Fitting a nanobody to a halobacterial DUF3368 protein

This site on a DUF3368 domain-containing protein from Halobacteria mixes hydrophobic helix surfaces, glycine-rich loops and charged side chains of both signs. A binder has to cover the greasy parts while compensating the polar groups for the water they lose. The structures and outcomes described here may be plausible, but all are computed and none is measured.

Target sequence: MGDDNLIVADTSPLLNLALIDRLEFVRNQFSTVEVPEQVWTELMDGVNGVETLRTAHNDGVLEIVPVEKTPLFEEFRRNLDVGEAATLAYAIDTNADLVLLDERDARQTARRHGLEMTGVIGILLREFGGEPDALRTELDRLRSAGFWISESLYETAIERARN

Starting nanobody: EVQLVESGGGLVQPGGSLTLSCAASGFLFFLYDMAWYRQAPGKKRELVAGIFSNGSTSYMDSVKGRFTISRDNAKNSVYLQMNSLRAEDTAVYYCARMLDIDDEEEEPEHWGQGTLVTVSS

Here is the predicted structure of the unmutated complex.
């Protein structure tokens, strides 16, 4: 693992890992991720997963960072929510090595700006590569927690883990 | 910025061995699944072996038991040990970084330049 990697996280990957009790995968894969203040506010406004997320912050896995409302942030706010806009603006400003993102429009914007990214399914696949039955269990837990996964993506992820 | 550089190809007799290396840079190597592909003259590129970020491996049927893929995250490198080489293994071998699962593309976007392996008596 690199000691100086800068990884910035949006709401969805963190929330969903917390909801299925797999937030330890963040420590396992990334050690520490930076969380824009706007994203943290969204996470703390939730009903479930709050204590798990607060524990990860207290343990130093999640580091909360301020993000200013720059012209770039305001441009992203035209079609992205406040957490996503903060995440992308901060990631570009700091030249982040990786961004944790699930939402399609946010991912497309990140790609246009040359940012590397992964999402909650990618994090699970990294833990369960070579173990398709175990991955299936975790994807079912995500669905039960409210994360939408198309049938095509679900089966693609399982097949990726098999091979 | 992503760079993959293969080496280790050459001419070898049937039954011989070669080790291919792939040096990676420009990304967080340890987070990515990596693969070796090959393309023989007149054939489509095919997946030979894959290695997950967690170290698990997969192989095409015709190379199982003869080829071994491995990675060294400290050196940002992927290796392919090829034993008991056969004429049909003759191809240009490519190192590839696999796409994130959430991307729409199914084939890698980042490839090395390739290294030629020729198995001939």
């Amino acid at each position: 693992m690199g000691d100086d990697n800068l990884i910035v996280a949006d709401t969805s990957p963190l929330l969903n890992l917390a909801l299925i009790d797999r937030l330890e995968f963040v420590r396992n894969q990334f050690s520490t991720v930076e969380v824009p203040e706007q994203v943290w506010t969204e996470l703390m406004d939730g009903v479930n997963g709050v204590e798990t997320l607060r524990t990860a912050h207290n343990d130093g896995v999640l580091e909360i960072v301020p993000v200013e409302k720059t012209p770039l942030f305001e441009e992203f706010r035209r079609n992205l929510d406040v957490g996503e806009a903060a995440t992308l603006a901060y990631a570009i400003d700091t030249n982040a090595d990786l961004v944790l993102l699930d939402e399609r429009d946010a991912r497309q914007t990140a790609r246009r700006h040359g940012l590397e990214m992964t999402g909650v399914i990618g994090i699970l696949l990294r833990e369960f590569g070579g173990e398709p039955d175990a991955l299936r269990t975790e994807l079912d837990r995500l669905r039960s927690a409210g994360f939408w996964i198309s049938e095509s993506l679900y089966e693609t992820a399982i097949e990726r883990a098999r091979n | 910025e992503v760079q993959l550089v293969e080496s280790g190809g050459g001419l070898v007799q049937p039954g011989g061995s070669l080790t291919l290396s792939c040096a990676a840079s420009g990304f967080l190597f340890f987070l990515y699944d990596m693969a070796w592909y090959r393309q023989a003259p007149g054939k489509k590129r095919e997946l030979v072996a894959g290695i997950f970020s967690n170290g698990s491996t997969s192989y095409m049927d015709s190379v199982k038991g003869r080829f071994t893929i491995s990675r060294d995250n400290a050196k940002n490198s992927v290796y392919l040990q090829m034993n008991s080489l056969r004429a049909e293994d003759t191809a240009v071998y490519y190192c590839a970084r696999m796409l994130d699962i959430d991307d729409e593309e199914e084939e890698p976007e980042h490839w090395g330049q390739g290294t030629l392996v020729t198995v001939s008596s």

At the start, the binder's CDR1 lies against target Phe30, Asp97 and Glu116, and its CDR2 against target Gly129 and Asn163. In CDR3, Ile101 sits among the target's helices, flanked by acidic residues that pair with target arginines. Each design is made from the best so far, the baseline, and compared with it.

With glutamine in place of Asp100 in CDR3, the design ranks better and becomes the baseline. The aspartate pairs with target Arg107 and hydrogen-bonds to target Thr118, whereas the glutamine bonds to target Arg126. Binder Asp33 also gains a salt bridge to target Arg160. This very acidic loop can probably spare a charge.

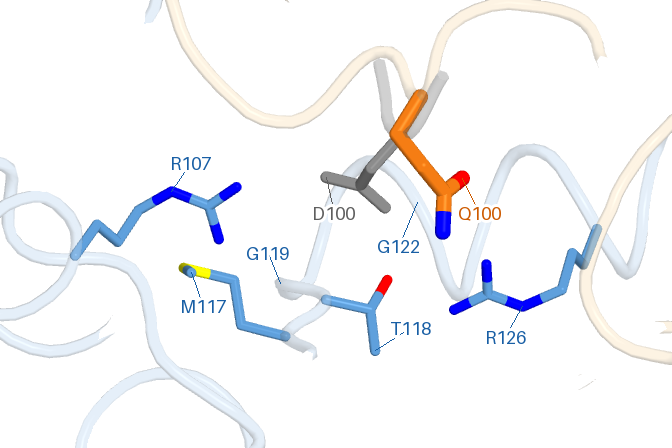
Glutamine (orange) in place of Asp100 (gray), with target residues including Arg107, Thr118 and Arg126 in blue. Only one of the repeated predictions is pictured each time, with dashes for its possible hydrogen bonds; the discussion ignores those that don't recur across predictions.

Leucine in place of Phe52 in CDR2 ranks about the same, so the baseline stands. The ring spans target Gly129, Gly130, Arg160, Ala161 and Asn163, of which leucine keeps only Gly129. New packing elsewhere, including binder Ile101 against target Ile121, may offset the loss.

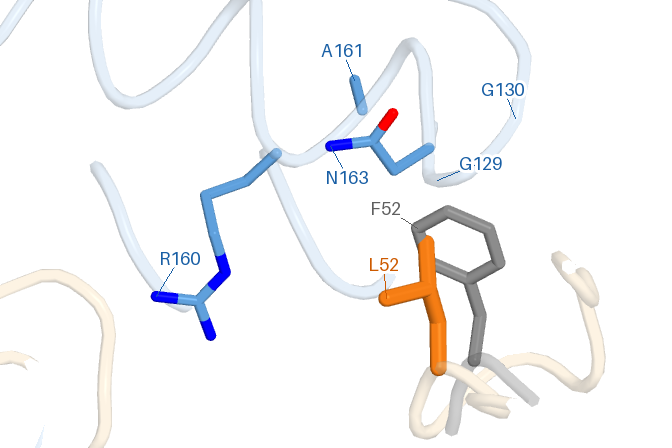
Leucine in place of Phe52, with target Gly129, Arg160 and Asn163.

Leucine in place of Phe27 in CDR1 ranks far worse, and the binder can no longer be placed reliably. The phenylalanine only grazes target Glu116, so its contacts do not explain this. It may support the shape of its own loop.

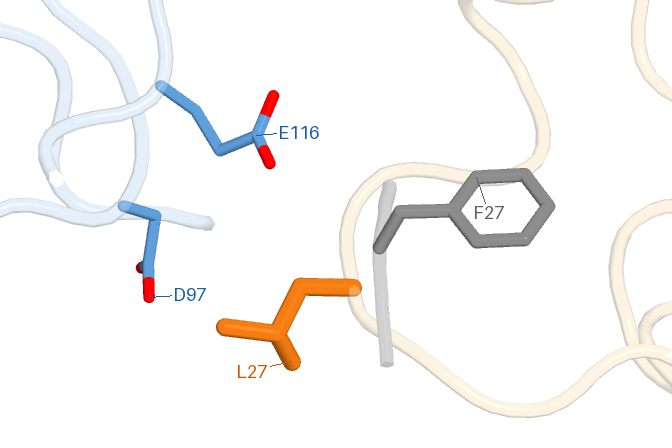
Leucine in place of Phe27, with target Asp97 and Glu116.

A design with arginine in place of both Leu31 in CDR1 and Leu99 in CDR3 ranks far worse and yields no convincing complex. In the baseline, Leu31 rests on target Leu98 and Arg126, and the backbone of Leu99 bonds to target Arg160. Both new charges would lie near target arginines, so repulsion is plausible, but either mutation could be responsible.

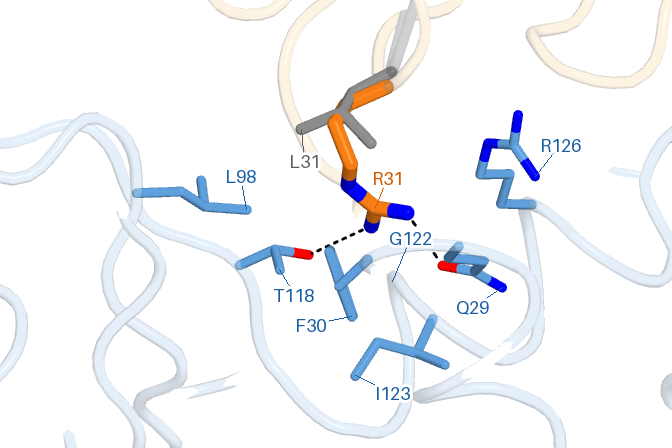
Arginine in place of Leu31, with target Phe30, Leu98 and Arg126.

Valine in place of Ser56 in CDR2, together with proline in place of Leu99, ranks better, and both are kept. The serine's hydrogen bond to the backbone of target Gly129 gives way to a glancing contact, while proline preserves the backbone bond to target Arg160. Proline may usefully stiffen CDR3, whose Ile101 gains packing on target Ile121, though the credit cannot be divided.

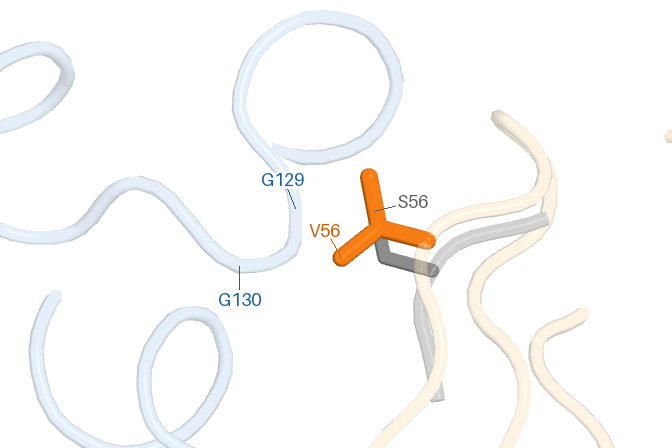
Valine in place of Ser56, with target Gly129 and Gly130.

Next come alanine in place of Ser53 in CDR2 and isoleucine in place of Met98 in CDR3. The design ranks better and takes over as baseline. Alanine settles against target Arg126, which serine only brushes, while neither residue at binder position 98 holds a lasting target contact. The gain could come from that closer packing, from changes within the nanobody, or both.

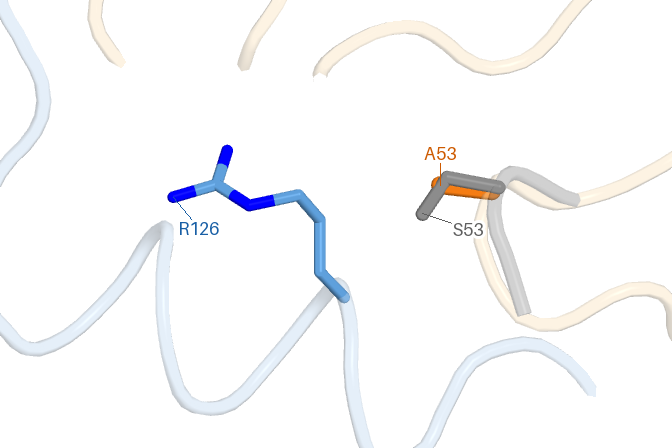
Alanine in place of Ser53, with target Arg126.

With aspartate in place of Phe52 and glutamine in place of Ile101, the design ranks far worse, and its position on the target is uncertain. The isoleucine normally nestles among target Ile121, Leu125, Leu153, Thr156 and Arg160, and the ring covers the target's Gly129 loop. Burying an amide or a carboxylate at these spots is probably costly, although neither is tested alone.

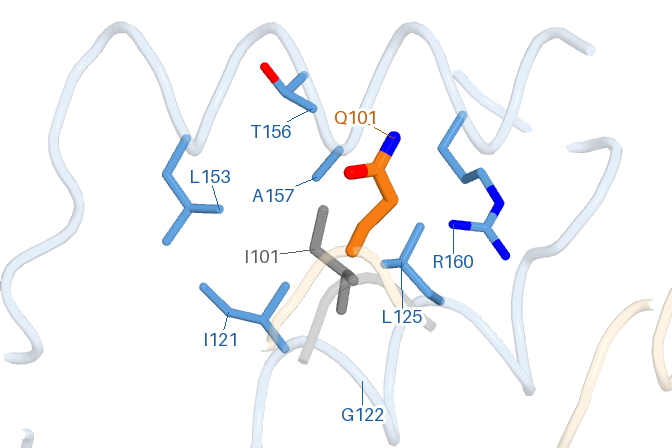
Glutamine in place of Ile101, with target Ile121, Leu125 and Leu153.

Isoleucine in place of Leu28 in CDR1, paired with arginine in place of Glu104 in CDR3, ranks far worse. Position 28 keeps target Asp97 but exchanges target Leu98 for Asn5. At position 104, a salt bridge to target Arg111 becomes a close approach of two positive charges. That reversal is the more obvious suspect, but the shifted CDR1 packing may contribute.

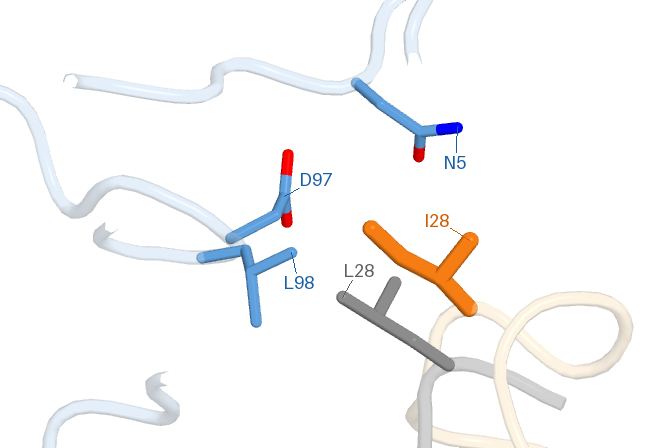
Isoleucine in place of Leu28, with target Asn5, Asp97 and Leu98.

Putting tyrosine in place of Leu31 and threonine in place of Asn54 in CDR2 makes the design rank far worse. Tyrosine retains the leucine's partners and adds target Gln29, Phe30 and Thr118. Threonine, however, loses the asparagine's bonds to the target backbone at Glu127 and Gly129, and binder Gln100 lets go of target Arg126. The extra packing apparently cannot make up for these losses, or the larger ring itself disturbs the fit.

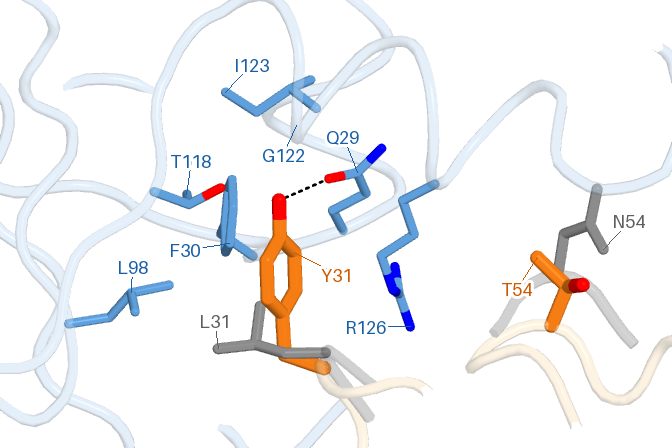
Tyrosine in place of Leu31 and threonine in place of Asn54, with target Gln29, Phe30 and Arg126.

Threonine in place of Ser58 in CDR2 leaves the ranking essentially unchanged and is not kept. It packs against and hydrogen-bonds to target Asn163, which serine hardly reaches. That residue ends the target chain and may be too mobile to reward the contact.

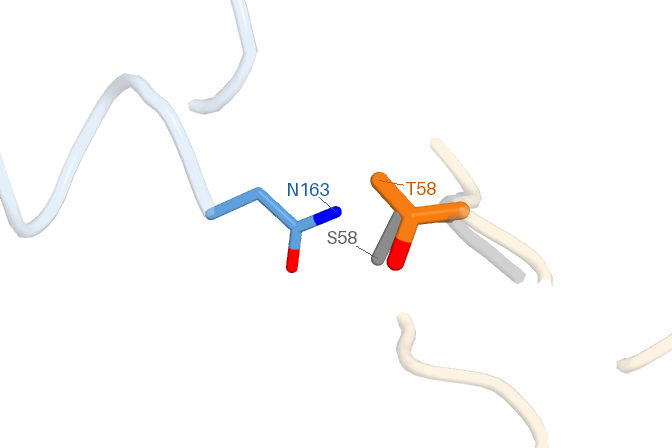
Threonine in place of Ser58, with target Asn163.

Tyrosine in place of Phe52 ranks about level with the baseline, which stays. It covers much the same surface and adds hydrogen bonds to the target backbone at Arg160, Ala161 and Asn163. These perhaps only repay the cost of taking the hydroxyl out of water.

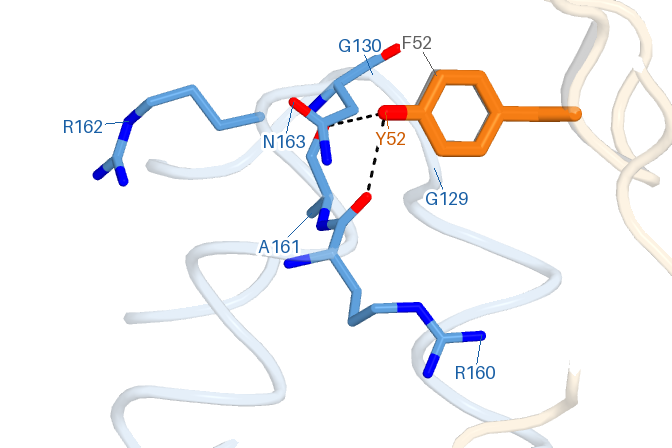
Tyrosine in place of Phe52, with target Arg160, Ala161 and Asn163.

With tyrosine in place of the binder's Asp102 in CDR3, the ranking hardly moves, and aspartate is retained. The salt bridge to target Arg107 disappears, but the ring still lies against that arginine and the tyrosine bonds to the backbone of target Met117. Binder Glu104 loses target Arg111 while CDR1 gains packing, in what looks like an even trade.

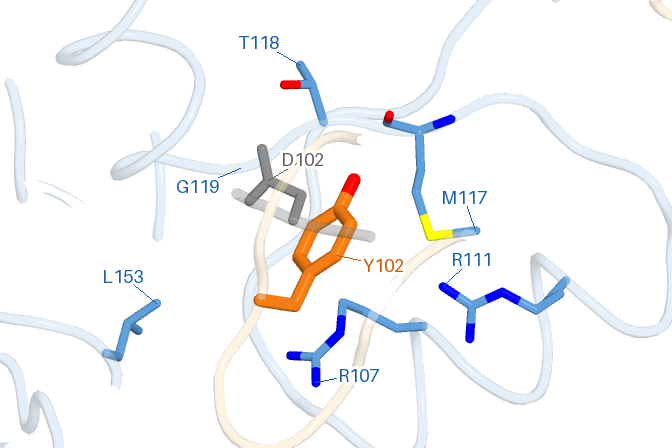
Tyrosine in place of binder Asp102, with the old binder laid onto the new pose beside target Arg107, Arg111 and Met117.

Leucine in place of Tyr32 in CDR1, combined with aspartate in place of Gln100, ranks worse. Both outgoing residues hydrogen-bond to target Glu116, and neither replacement does. Aspartate gains a salt bridge to target Arg126 but drops the bond to the backbone of target Met117. Leaving the glutamate without these donors is a likely cost, to which both mutations may contribute.

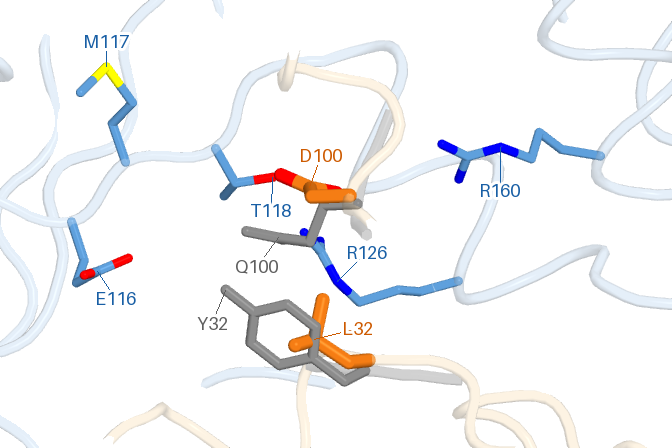
Aspartate in place of Gln100 and leucine in place of Tyr32, with target Glu116, Met117 and Arg126.

Tyrosine in place of the binder's Phe30 in CDR1 ranks worse. Packing against the target's own Phe30 is replaced by a hydrogen bond to the backbone of target Gln29. The hydroxyl seems to draw the ring away from a more valuable nonpolar contact.

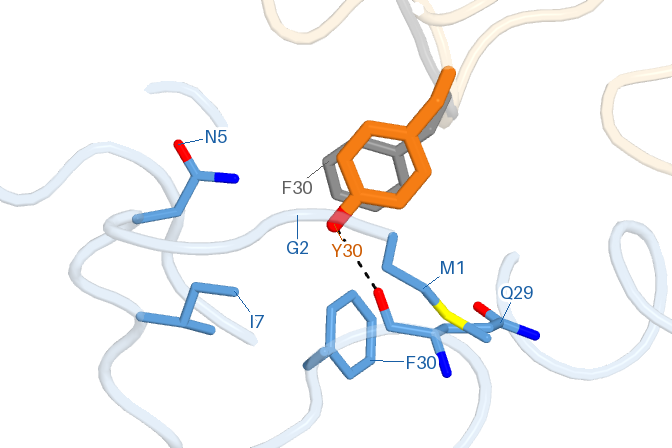
Tyrosine in place of binder Phe30, with target Gln29 and Phe30.

Leucine in place of Phe52, tried again on the present baseline, ranks better and is carried forward. Leucine keeps target Gly129 and Asn163 and gives up Gly130 and Ala161. Binder Val56 now covers target Gly130, and binder Leu28 and Leu31 both reach target Glu116. The intervening mutations, perhaps nearby Ala53 and Val56, appear to let the smaller side chain pay off where it earlier made no difference.

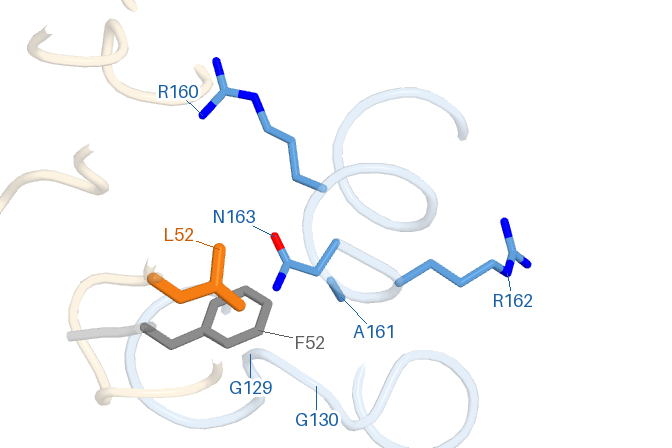
Leucine in place of Phe52, with target Gly129, Gly130 and Asn163.

With valine in place of Gln100, the design ranks worse. Glutamine here bonds to target Thr118, Arg126 and the backbone of Met117, while valine only skims the first two. It presumably lacks both the reach and the polar tip that this spot rewards.

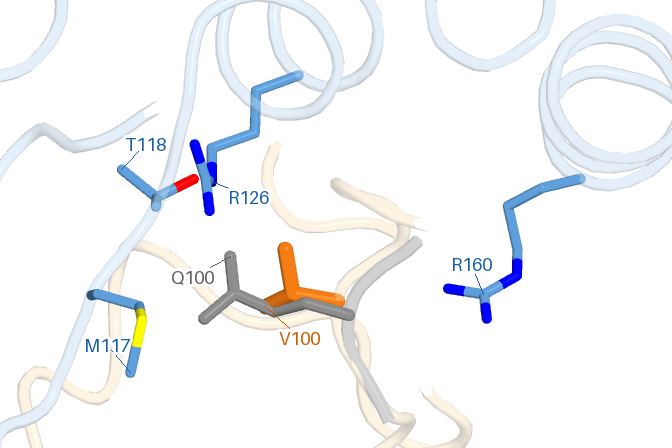
Valine in place of Gln100, with target Met117, Thr118 and Arg126.

The best design overall carries Leu52, Ala53, Val56, Ile98, Pro99 and Gln100. It ranks far better than the starting nanobody, and its interface is predicted with confidence.

Final nanobody: EVQLVESGGGLVQPGGSLTLSCAASGFLFFLYDMAWYRQAPGKKRELVAGILANGVTSYMDSVKGRFTISRDNAKNSVYLQMNSLRAEDTAVYYCARIPQIDDEEEEPEHWGQGTLVTVSS

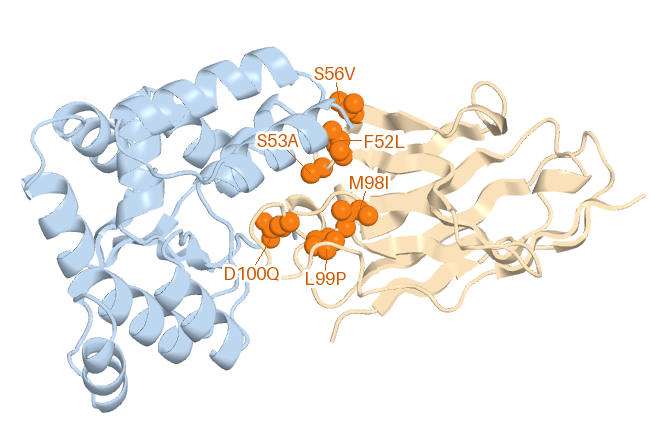
The final complex, with the target pale blue, the binder pale orange and the side chains that differ from the start as orange spheres.

The predictions favor a CDR3 with hydrophobic Ile101 set among target Ile121, Leu125 and Leu153, and beside it a long, neutral hydrogen-bonding side chain at position 100. Acidic residues at binder positions 102 to 105 meet target Arg107 and Arg111, although 102 also tolerates tyrosine. In CDR1, the favored designs keep phenylalanine at 27 and 30, leucine at 28 and 31 over target Leu98, and Tyr32 bonded to target Glu116. In CDR2, Asn54 holds the target backbone, and leucine does best at 52 once the other mutations are present. Ala53, Val56, Ile98 and Pro99 are supported only as members of pairs.

The same predictions argue against shrinking binder Phe27, adding a hydroxyl to binder Phe30 or putting a short nonpolar residue at 100. With less certainty, because the mutations come in pairs, they also discourage positive charge facing the target's arginines, a bulky residue at 31, a carboxylate at 52 and a polar residue at 101. Extra hydrogen bonds near the target's C-terminus bring no predicted gain.